The target is an anti-sigma factor antagonist from Gammaproteobacteria, possibly one domain of it: MAGTETLNLPNRFDYSHHRKFDESYASLLSDETCKEIILDFSRVEYIDSAAIGMIVLLQKKCTNLQKIAKIKGAYGATVDILDMAHMQKLFEFI

The starting design is a 66-residue minibinder: SFEEFEEMLEMFKSLLKDNGKEIREYLKNGDSPEKIRERLRFLADFAEFLFELYEEAEEEEEEENQ

The two are predicted to dock like this:
């Protein structure tokens, strides 16, 4: 519980969500007690490659701060997009 | 920021390489054209994201130089 935070991604996760996504994790990166950030894709029905770029930027920030980023709950076409982007190289899927 | 743009530009180079290899294999094997179209759409969307990220970096720089 302590040290892990979950971000619930929206039904449509694309560049239009960019500012809300950045805002949702900013305080977590500054929180020294937060060691893991979980991206929950269980509600996501649509994702584009801009969203892939957005989560990669988050993962790089996590690595620089010695935090771990994970992905959970992806299904359907979202899995295909994450596969085309080789996200298994950067995230642990739980 | 321009740093974020550069990082994503490097990612695009990797995506183009990997997806290009998949497309060449699909063509050789006579695979479904839809698989090729999906990879091309993914690459095109990422290029659009690069354009948007660059414009955002320009706006940030202009705001800092007011």
């Amino acid at each position: 519980m302590a040290g892990t935070e979950t971000l619930n991604l929206p039904n449509r996760f694309d560049y239009s969500h960019h500012r809300k996504f950045d805002e949702s994790y900013a305080s977590l990166l500054s929180d020294e007690t937060c060691k893991e950030i979980i991206l929950d894709f269980s509600r996501v029905e649509y994702i584009d490659s801009a969203a892939i770029g957005m989560i990669v930027l988050l993962q790089k920030k996590c690595t620089n701060l010695q935090k771990i980023a994970k992905i959970k709950g992806a299904y359907g076409a979202t899995v295909d997009i994450l596969d085309m982007a080789h996200m298994q190289k950067l995230f642990e899927f739980i | 920021s321009f740093e974020e743009f550069e990082e994503m530009l490097e990612m695009f180079k990797s995506l183009l390489k990997d997806n290009g290899k998949e497309i060449r294999e699909y063509l050789k094997n006579g695979d479904s054209p839809e698989k090729i179209r999906e990879r091309l759409r993914f690459l095109a969307d990422f290029a659009e994201f690069l354009f948007e990220l660059y414009e955002e970096a320009e706006e940030e720089e202009e705001e800092e130089n007011q």

The site is mostly helical. The target offers a largely nonpolar stretch around G53, V56 and L57, another around I81, M84 and A85, and polar side chains at Y15, S49, K60, K61 and the loop residue H86. The binder's first helix lays M8 and M11 near target V56 and reaches H86 with D18. Its second helix presents F42, F46 and F49 around target S49 and A50.

Every structure here is a model, and whether a change raises, lowers or preserves binding is decided by computation, not measurement. Replacements are always in the binder, and each candidate is made from the current lead, initially the starting design.

Would E7→Q + F42→E make this binder worse or better at binding the target? Worse, by prediction. The candidate has no reliable bound arrangement. In the lead, binder E7 rests against target K60, while F42 lies on target S49, I81, M84 and A85. A carboxylate probably suits that mostly nonpolar patch poorly, though the two replacements cannot be separated here.

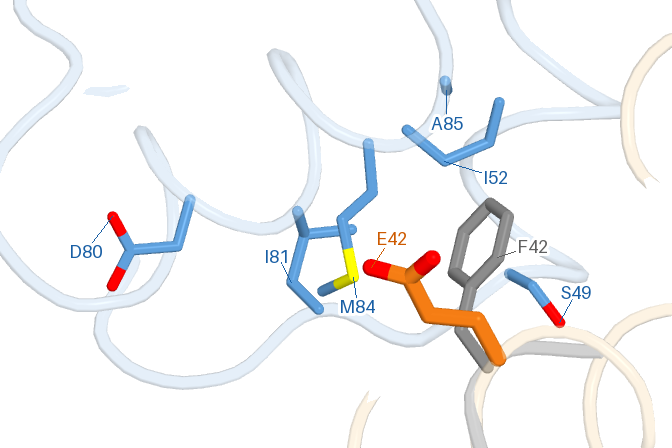
F42→E laid onto the earlier design's pose near target S49, I81, M84 and A85, with the old side chain gray, the new one orange and target residues blue. Each close-up shows one of several predicted models, with close polar atoms joined by dashes; the description keeps to bonds found in a majority of the models.

Is D18→I + E38→R neutral for binding? No, it is predicted to be beneficial. On the first helix, I18 gives up aspartate's hydrogen bond to target H86 but still packs against it. On the second, R38 only grazes target M84, as glutamate did. Nonpolar contact with the histidine, or the loss of negative charge, could be helping. Both replacements enter the lead.

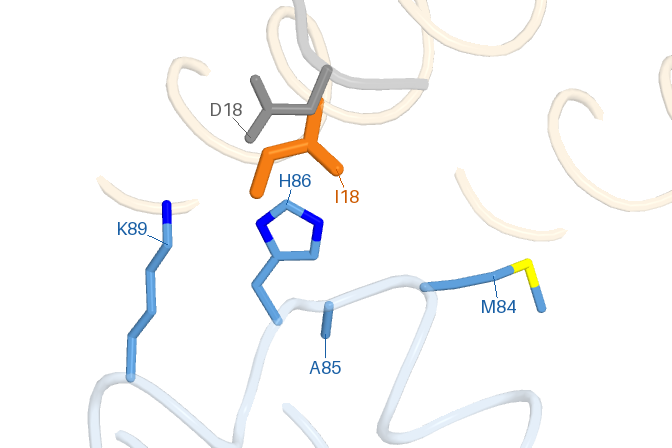
D18→I beside target M84, A85, H86 and K89.

Imagine a binder differing from the current lead only by N19→L. How would its affinity compare? Its predicted affinity is higher. The first-helix asparagine hydrogen-bonds to the backbone of target M84, whereas leucine merely brushes that residue. Binder E22 now hydrogen-bonds to target H86 and F42 gains contact with target I52, although L15 eases off target A85. The benefit seems to come from how the neighbours settle, and L19 is kept.

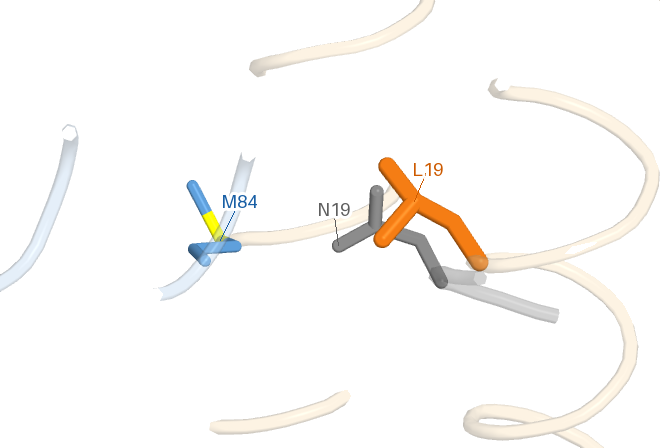
N19→L beside target M84.

What outcome is expected from E22→D + D45→V? Binding is likely impaired. The shorter aspartate at binder position 22 loses the hydrogen bond to target H86, and I18 loses its hold there too. On the second helix, V45 meets target D48, putting a nonpolar group beside a charge. Binder F49 gains contact with target M54, but that apparently does not compensate.

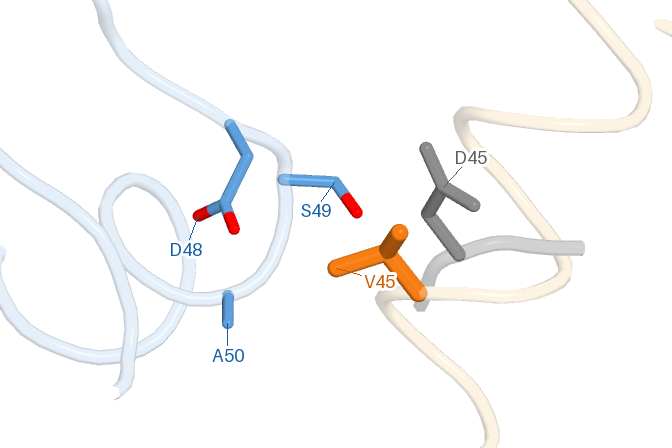
D45→V beside target D48, S49 and A50.

If M11→L + I18→E were built, would it beat the current lead? Probably not; they are predicted to be even. Binder L11 sits on target V56 as methionine does, while E18 trades packing on target H86 for a salt bridge with target K89. Position 18 may therefore accept either chemistry, unless the two effects cancel. The lead is unchanged.

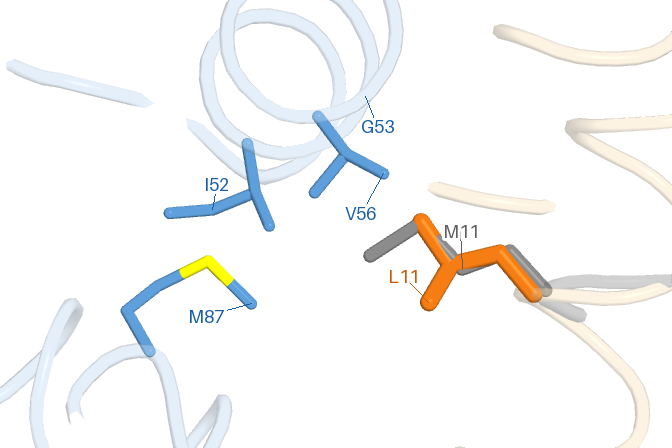
M11→L beside target I52, G53, V56 and M87.

Would M8→L make binding worse or better? Neither, according to the prediction. From the first helix, leucine covers the same target residues as methionine: G53, V56 and L57. This surface seems content with either medium-sized hydrophobic side chain. The lead retains M8.

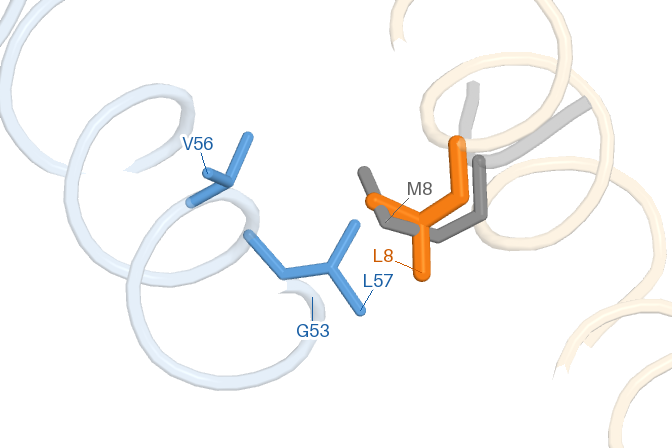
M8→L beside target G53, V56 and L57.

Is R39→N + D45→E + F46→D a neutral change? No, it is predicted to be severely detrimental, and no dependable complex emerges. In the lead, binder R39 leans on target M84, D45 skims target S49, and F46 covers target S49 and G53. Glycine has no side chain, so it leaves room for a ring to lie close. A short, charged aspartate is a plausible culprit there, though all three replacements may contribute.

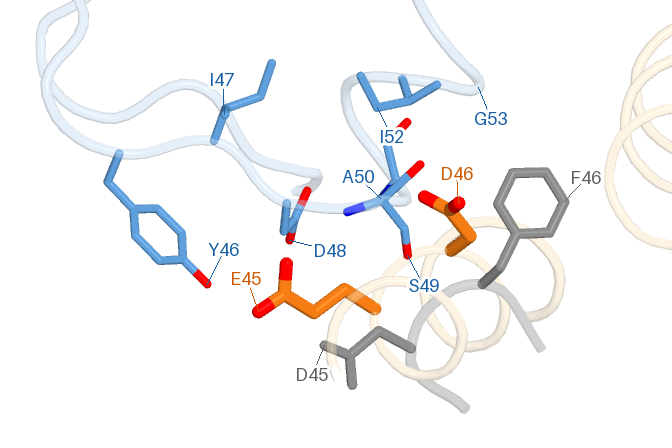
F46→D and D45→E laid onto the earlier design's pose near target D48, S49, A50, I52 and G53.

Suppose the only difference from the current lead is F42→E. How would affinity compare? It is predicted to be far lower, with no settled pose. This time the replacement stands alone, so the loss belongs to position 42. The binder's phenylalanine spans target S49, I52, M84 and A85. Glutamate would remove that broad nonpolar contact and probably bury a charge, which is costly without a partner.

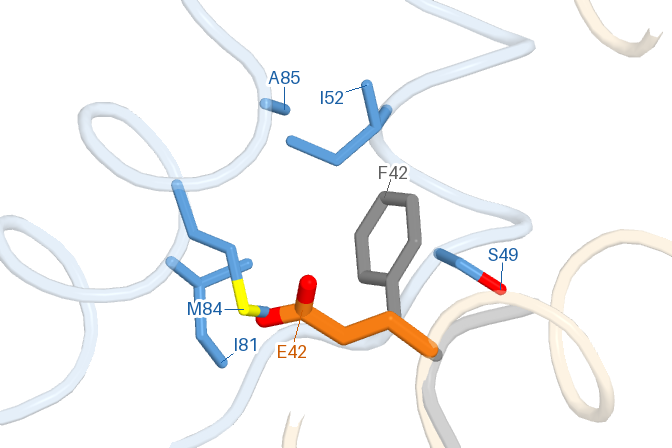
F42→E laid onto the earlier design's pose near target S49, I52, I81, M84 and A85.

What should be expected of E22→Y + F46→S? Binding is likely much impaired, and the binder cannot be placed with confidence. The candidate removes both the carboxylate that hydrogen-bonds to target H86 and the ring over target S49 and G53. Serine is uncharged but small, so lost coverage could matter at position 46, although the tyrosine may share the blame.

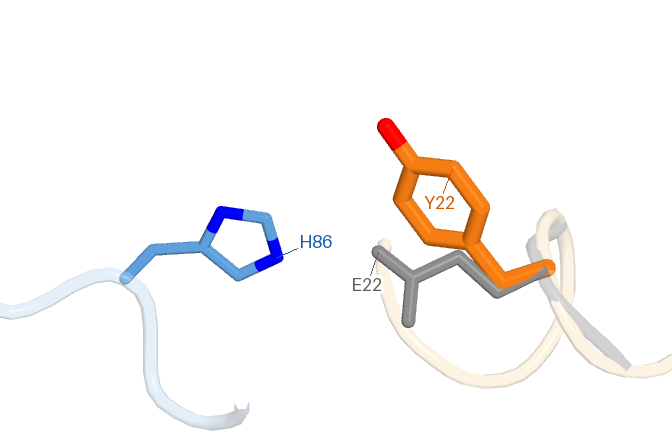
E22→Y laid onto the earlier design's pose near target H86.

Would a binder carrying R39→L + F46→W + E56→W outdo the current lead? Probably not; it is predicted to fall far short, with an uncertain pose. In the lead, binder R39 contacts target M84, while E56 hydrogen-bonds to target Y15 and H18 and forms a salt bridge with target R19. Tryptophan cannot reproduce that polar network, and at position 46 it may be too bulky for the space over target G53. Added hydrophobicity is no guarantee of fit.

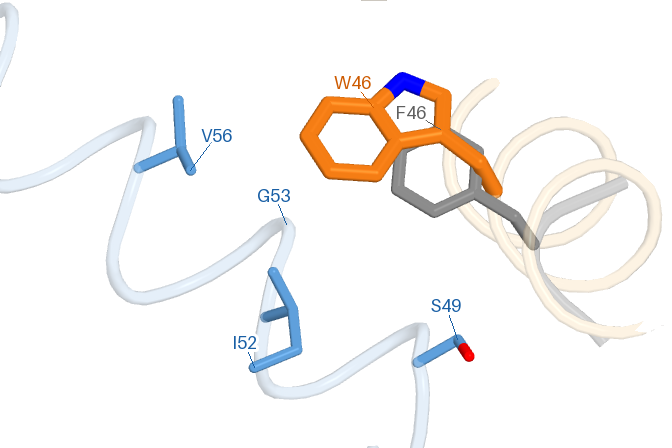
F46→W beside target S49, I52, G53 and V56.

Would E7→L + F42→Y + F49→V weaken binding or strengthen it? The prediction is much weaker binding, without a trustworthy arrangement. Binder E7 had lain against target K60. Tyrosine adds a hydroxyl to the ring that faces target I52, M84 and A85, and valine is probably too short to replace F49 across target Y15, A50 and G53. No one replacement can be singled out.

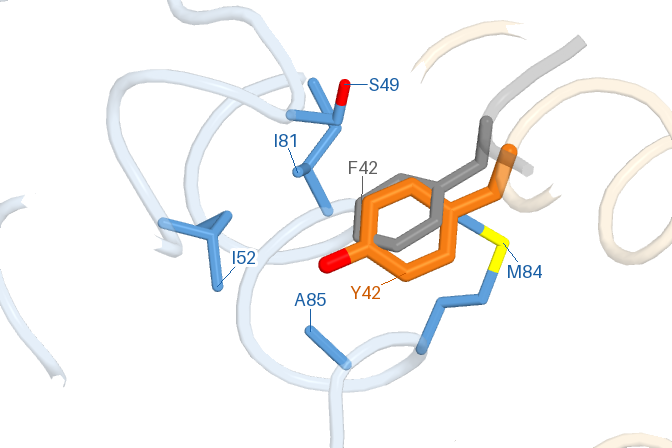
F42→Y beside target S49, I52, I81, M84 and A85.

Is E4→D + M11→F + E52→K neutral? No, the predicted effect is beneficial. Binder D4 preserves the contact with target L57 and the salt bridge with target K61, and K52 still lies against target Y15. F11 extends beyond target V56 to I52 and M87. Fuller coverage of this hydrophobic patch is the likeliest explanation, though it is not isolated. Binder E56 loses its hydrogen bond to target Y15, yet the candidate becomes the lead.

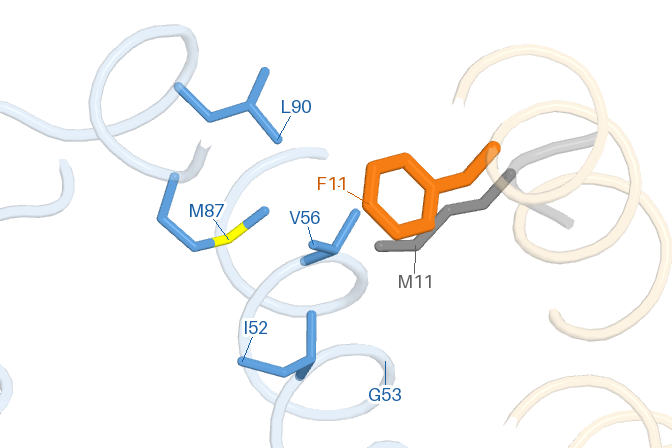
M11→F beside target I52, G53, V56, M87 and L90.

Picture the current lead with L15→K + F49→Q. How would affinity compare? It is expected to be lower. Binder K15 hydrogen-bonds to target H86 and the backbone of target A85, and Q49 hydrogen-bonds to target S49. However, position 49 no longer covers target Y15 and G53, binder M8 leaves target V56 and L57, and I18 leaves target H86. The new hydrogen bonds apparently fail to repay the lost packing.

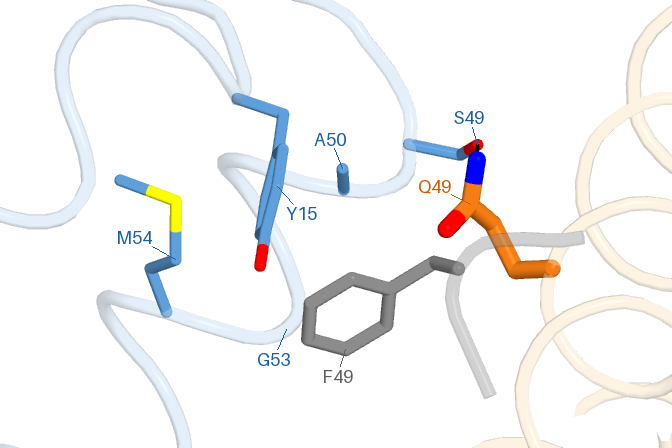
F49→Q beside target Y15, S49, A50, G53 and M54.

What is the expected outcome of F42→E + E56→L? Binding is likely far poorer, with no convincing complex. Binder E56 now only skirts target Y15 and H18, so it has little contact to lose. F42 still covers target S49, I52, M84 and A85, and its earlier replacement by glutamate alone suggests that this is enough to explain the drop.

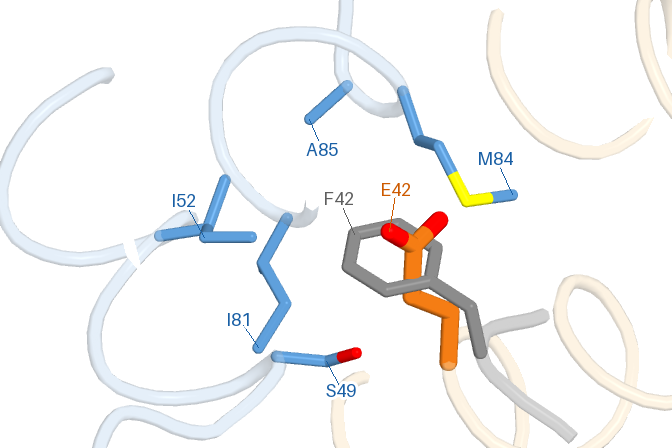
F42→E beside target S49, I52, I81, M84 and A85.

If L27→I + D45→G + E58→V were built, would it beat the current lead? Most likely yes, as modelled. Binder positions 27 and 58 make no lasting contact with the target before or after. G45 only grazes target S49, and backbone hydrogen bonding to that serine shifts from binder positions 45 and 46 to F42. Binder F11 also loses contact with target I52. Removing an acid near target D48 may help, but the contacts do not clearly explain the gain. All three replacements are kept.

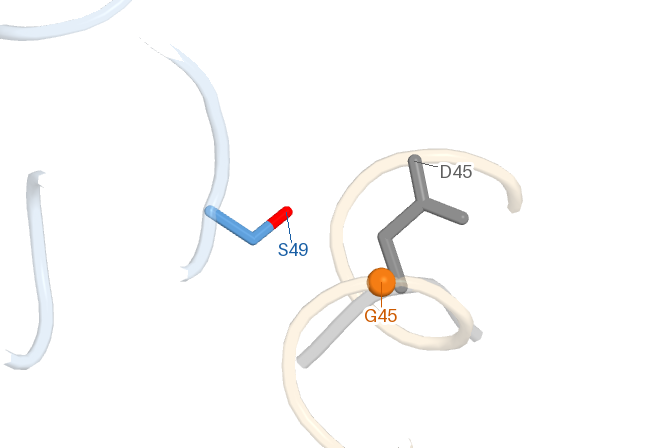
D45→G beside target S49.

Would F11→M + F42→L + E59→D make the binder worse or better? Much worse, by prediction. Binder M11 keeps target V56 but exchanges M87 for L90, and L42 keeps target S49, M84 and A85 but misses I52. Binder M8 and F46 also lose some packing, while position 59 stays away from the target. Smaller hydrophobic side chains seem to fill this surface less well than the two rings.

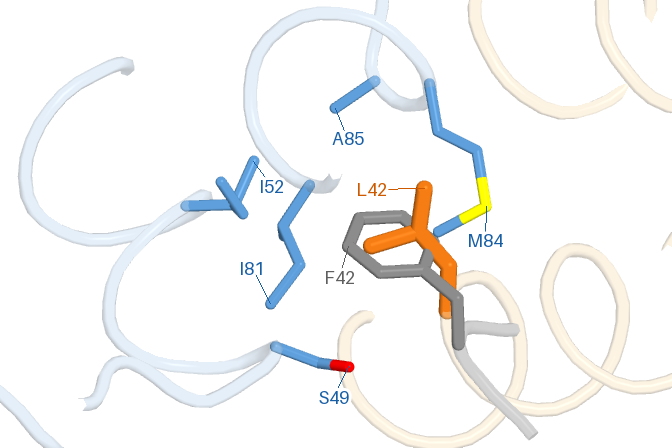
F42→L beside target S49, I52, I81, M84 and A85.

Is F11→L + L19→T + R38→K neutral for binding? No, it is predicted to be strongly detrimental. Binder L11 touches target V56 without reaching M87. T19 loses leucine's light contact with target M84 and H86, and K38 only brushes M84, where arginine has come to pack. Each replacement thins the contact around the target's M84 to M87 stretch, and the losses may add up.

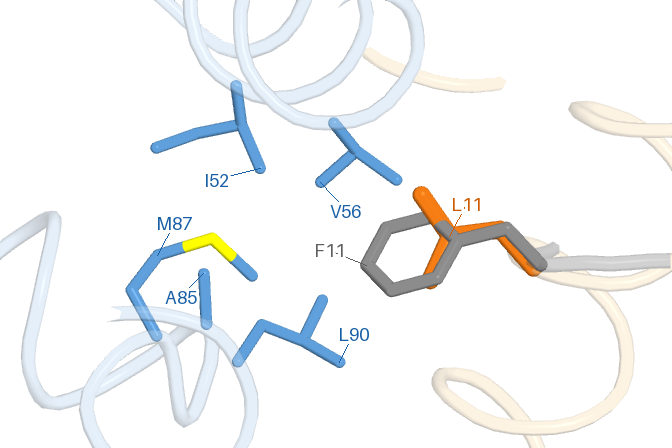
F11→L beside target I52, V56, A85, M87 and L90.

The best design is the lead formed by L27→I + D45→G + E58→V, which also carries E4→D, M11→F, D18→I, N19→L, E38→R and E52→K. It is predicted to bind far better than the start, with a confidently modelled interface. Its sequence is: SFEDFEEMLEFFKSLLKILGKEIREYIKNGDSPEKIRRRLRFLAGFAEFLFKLYEEAVEEEEEENQ

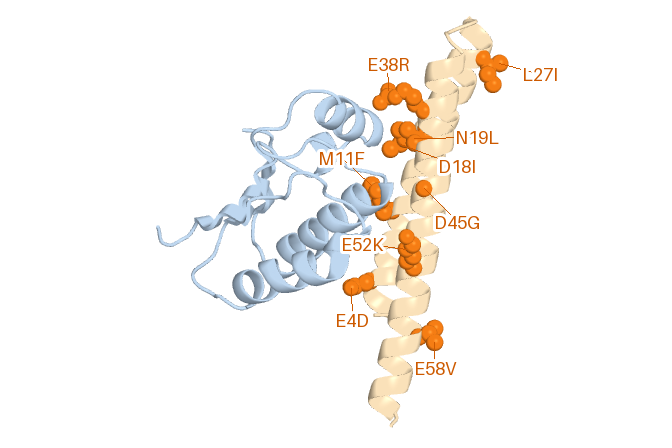
The final complex, with the target pale blue, the binder pale orange and side chains that differ from the start as orange spheres.

The predictions favor a binder that covers this target's nonpolar surface with closely fitting rings. The clearest case is binder F42, over target S49, I52, M84 and A85. Binder F46 over target S49 and G53, F49 over target Y15, A50, G53 and M54, and F11 over target V56 and M87 are also favored, although their evidence comes from combined replacements. Position 8 takes methionine or leucine against target G53, V56 and L57.

At the edges, the predictions favor an acid at binder position 4 for target K61, glutamate at 22 for target H86, leucine at 19, and arginines at 38 and 39 along target M84. Position 18 appears to accept isoleucine or glutamate, and glycine at 45 belongs to the best combination. They disfavor a charge at 42 and, less certainly, smaller or bulkier substitutes for the second helix's phenylalanines, shrinking F11, and trading nonpolar coverage for extra hydrogen bonds.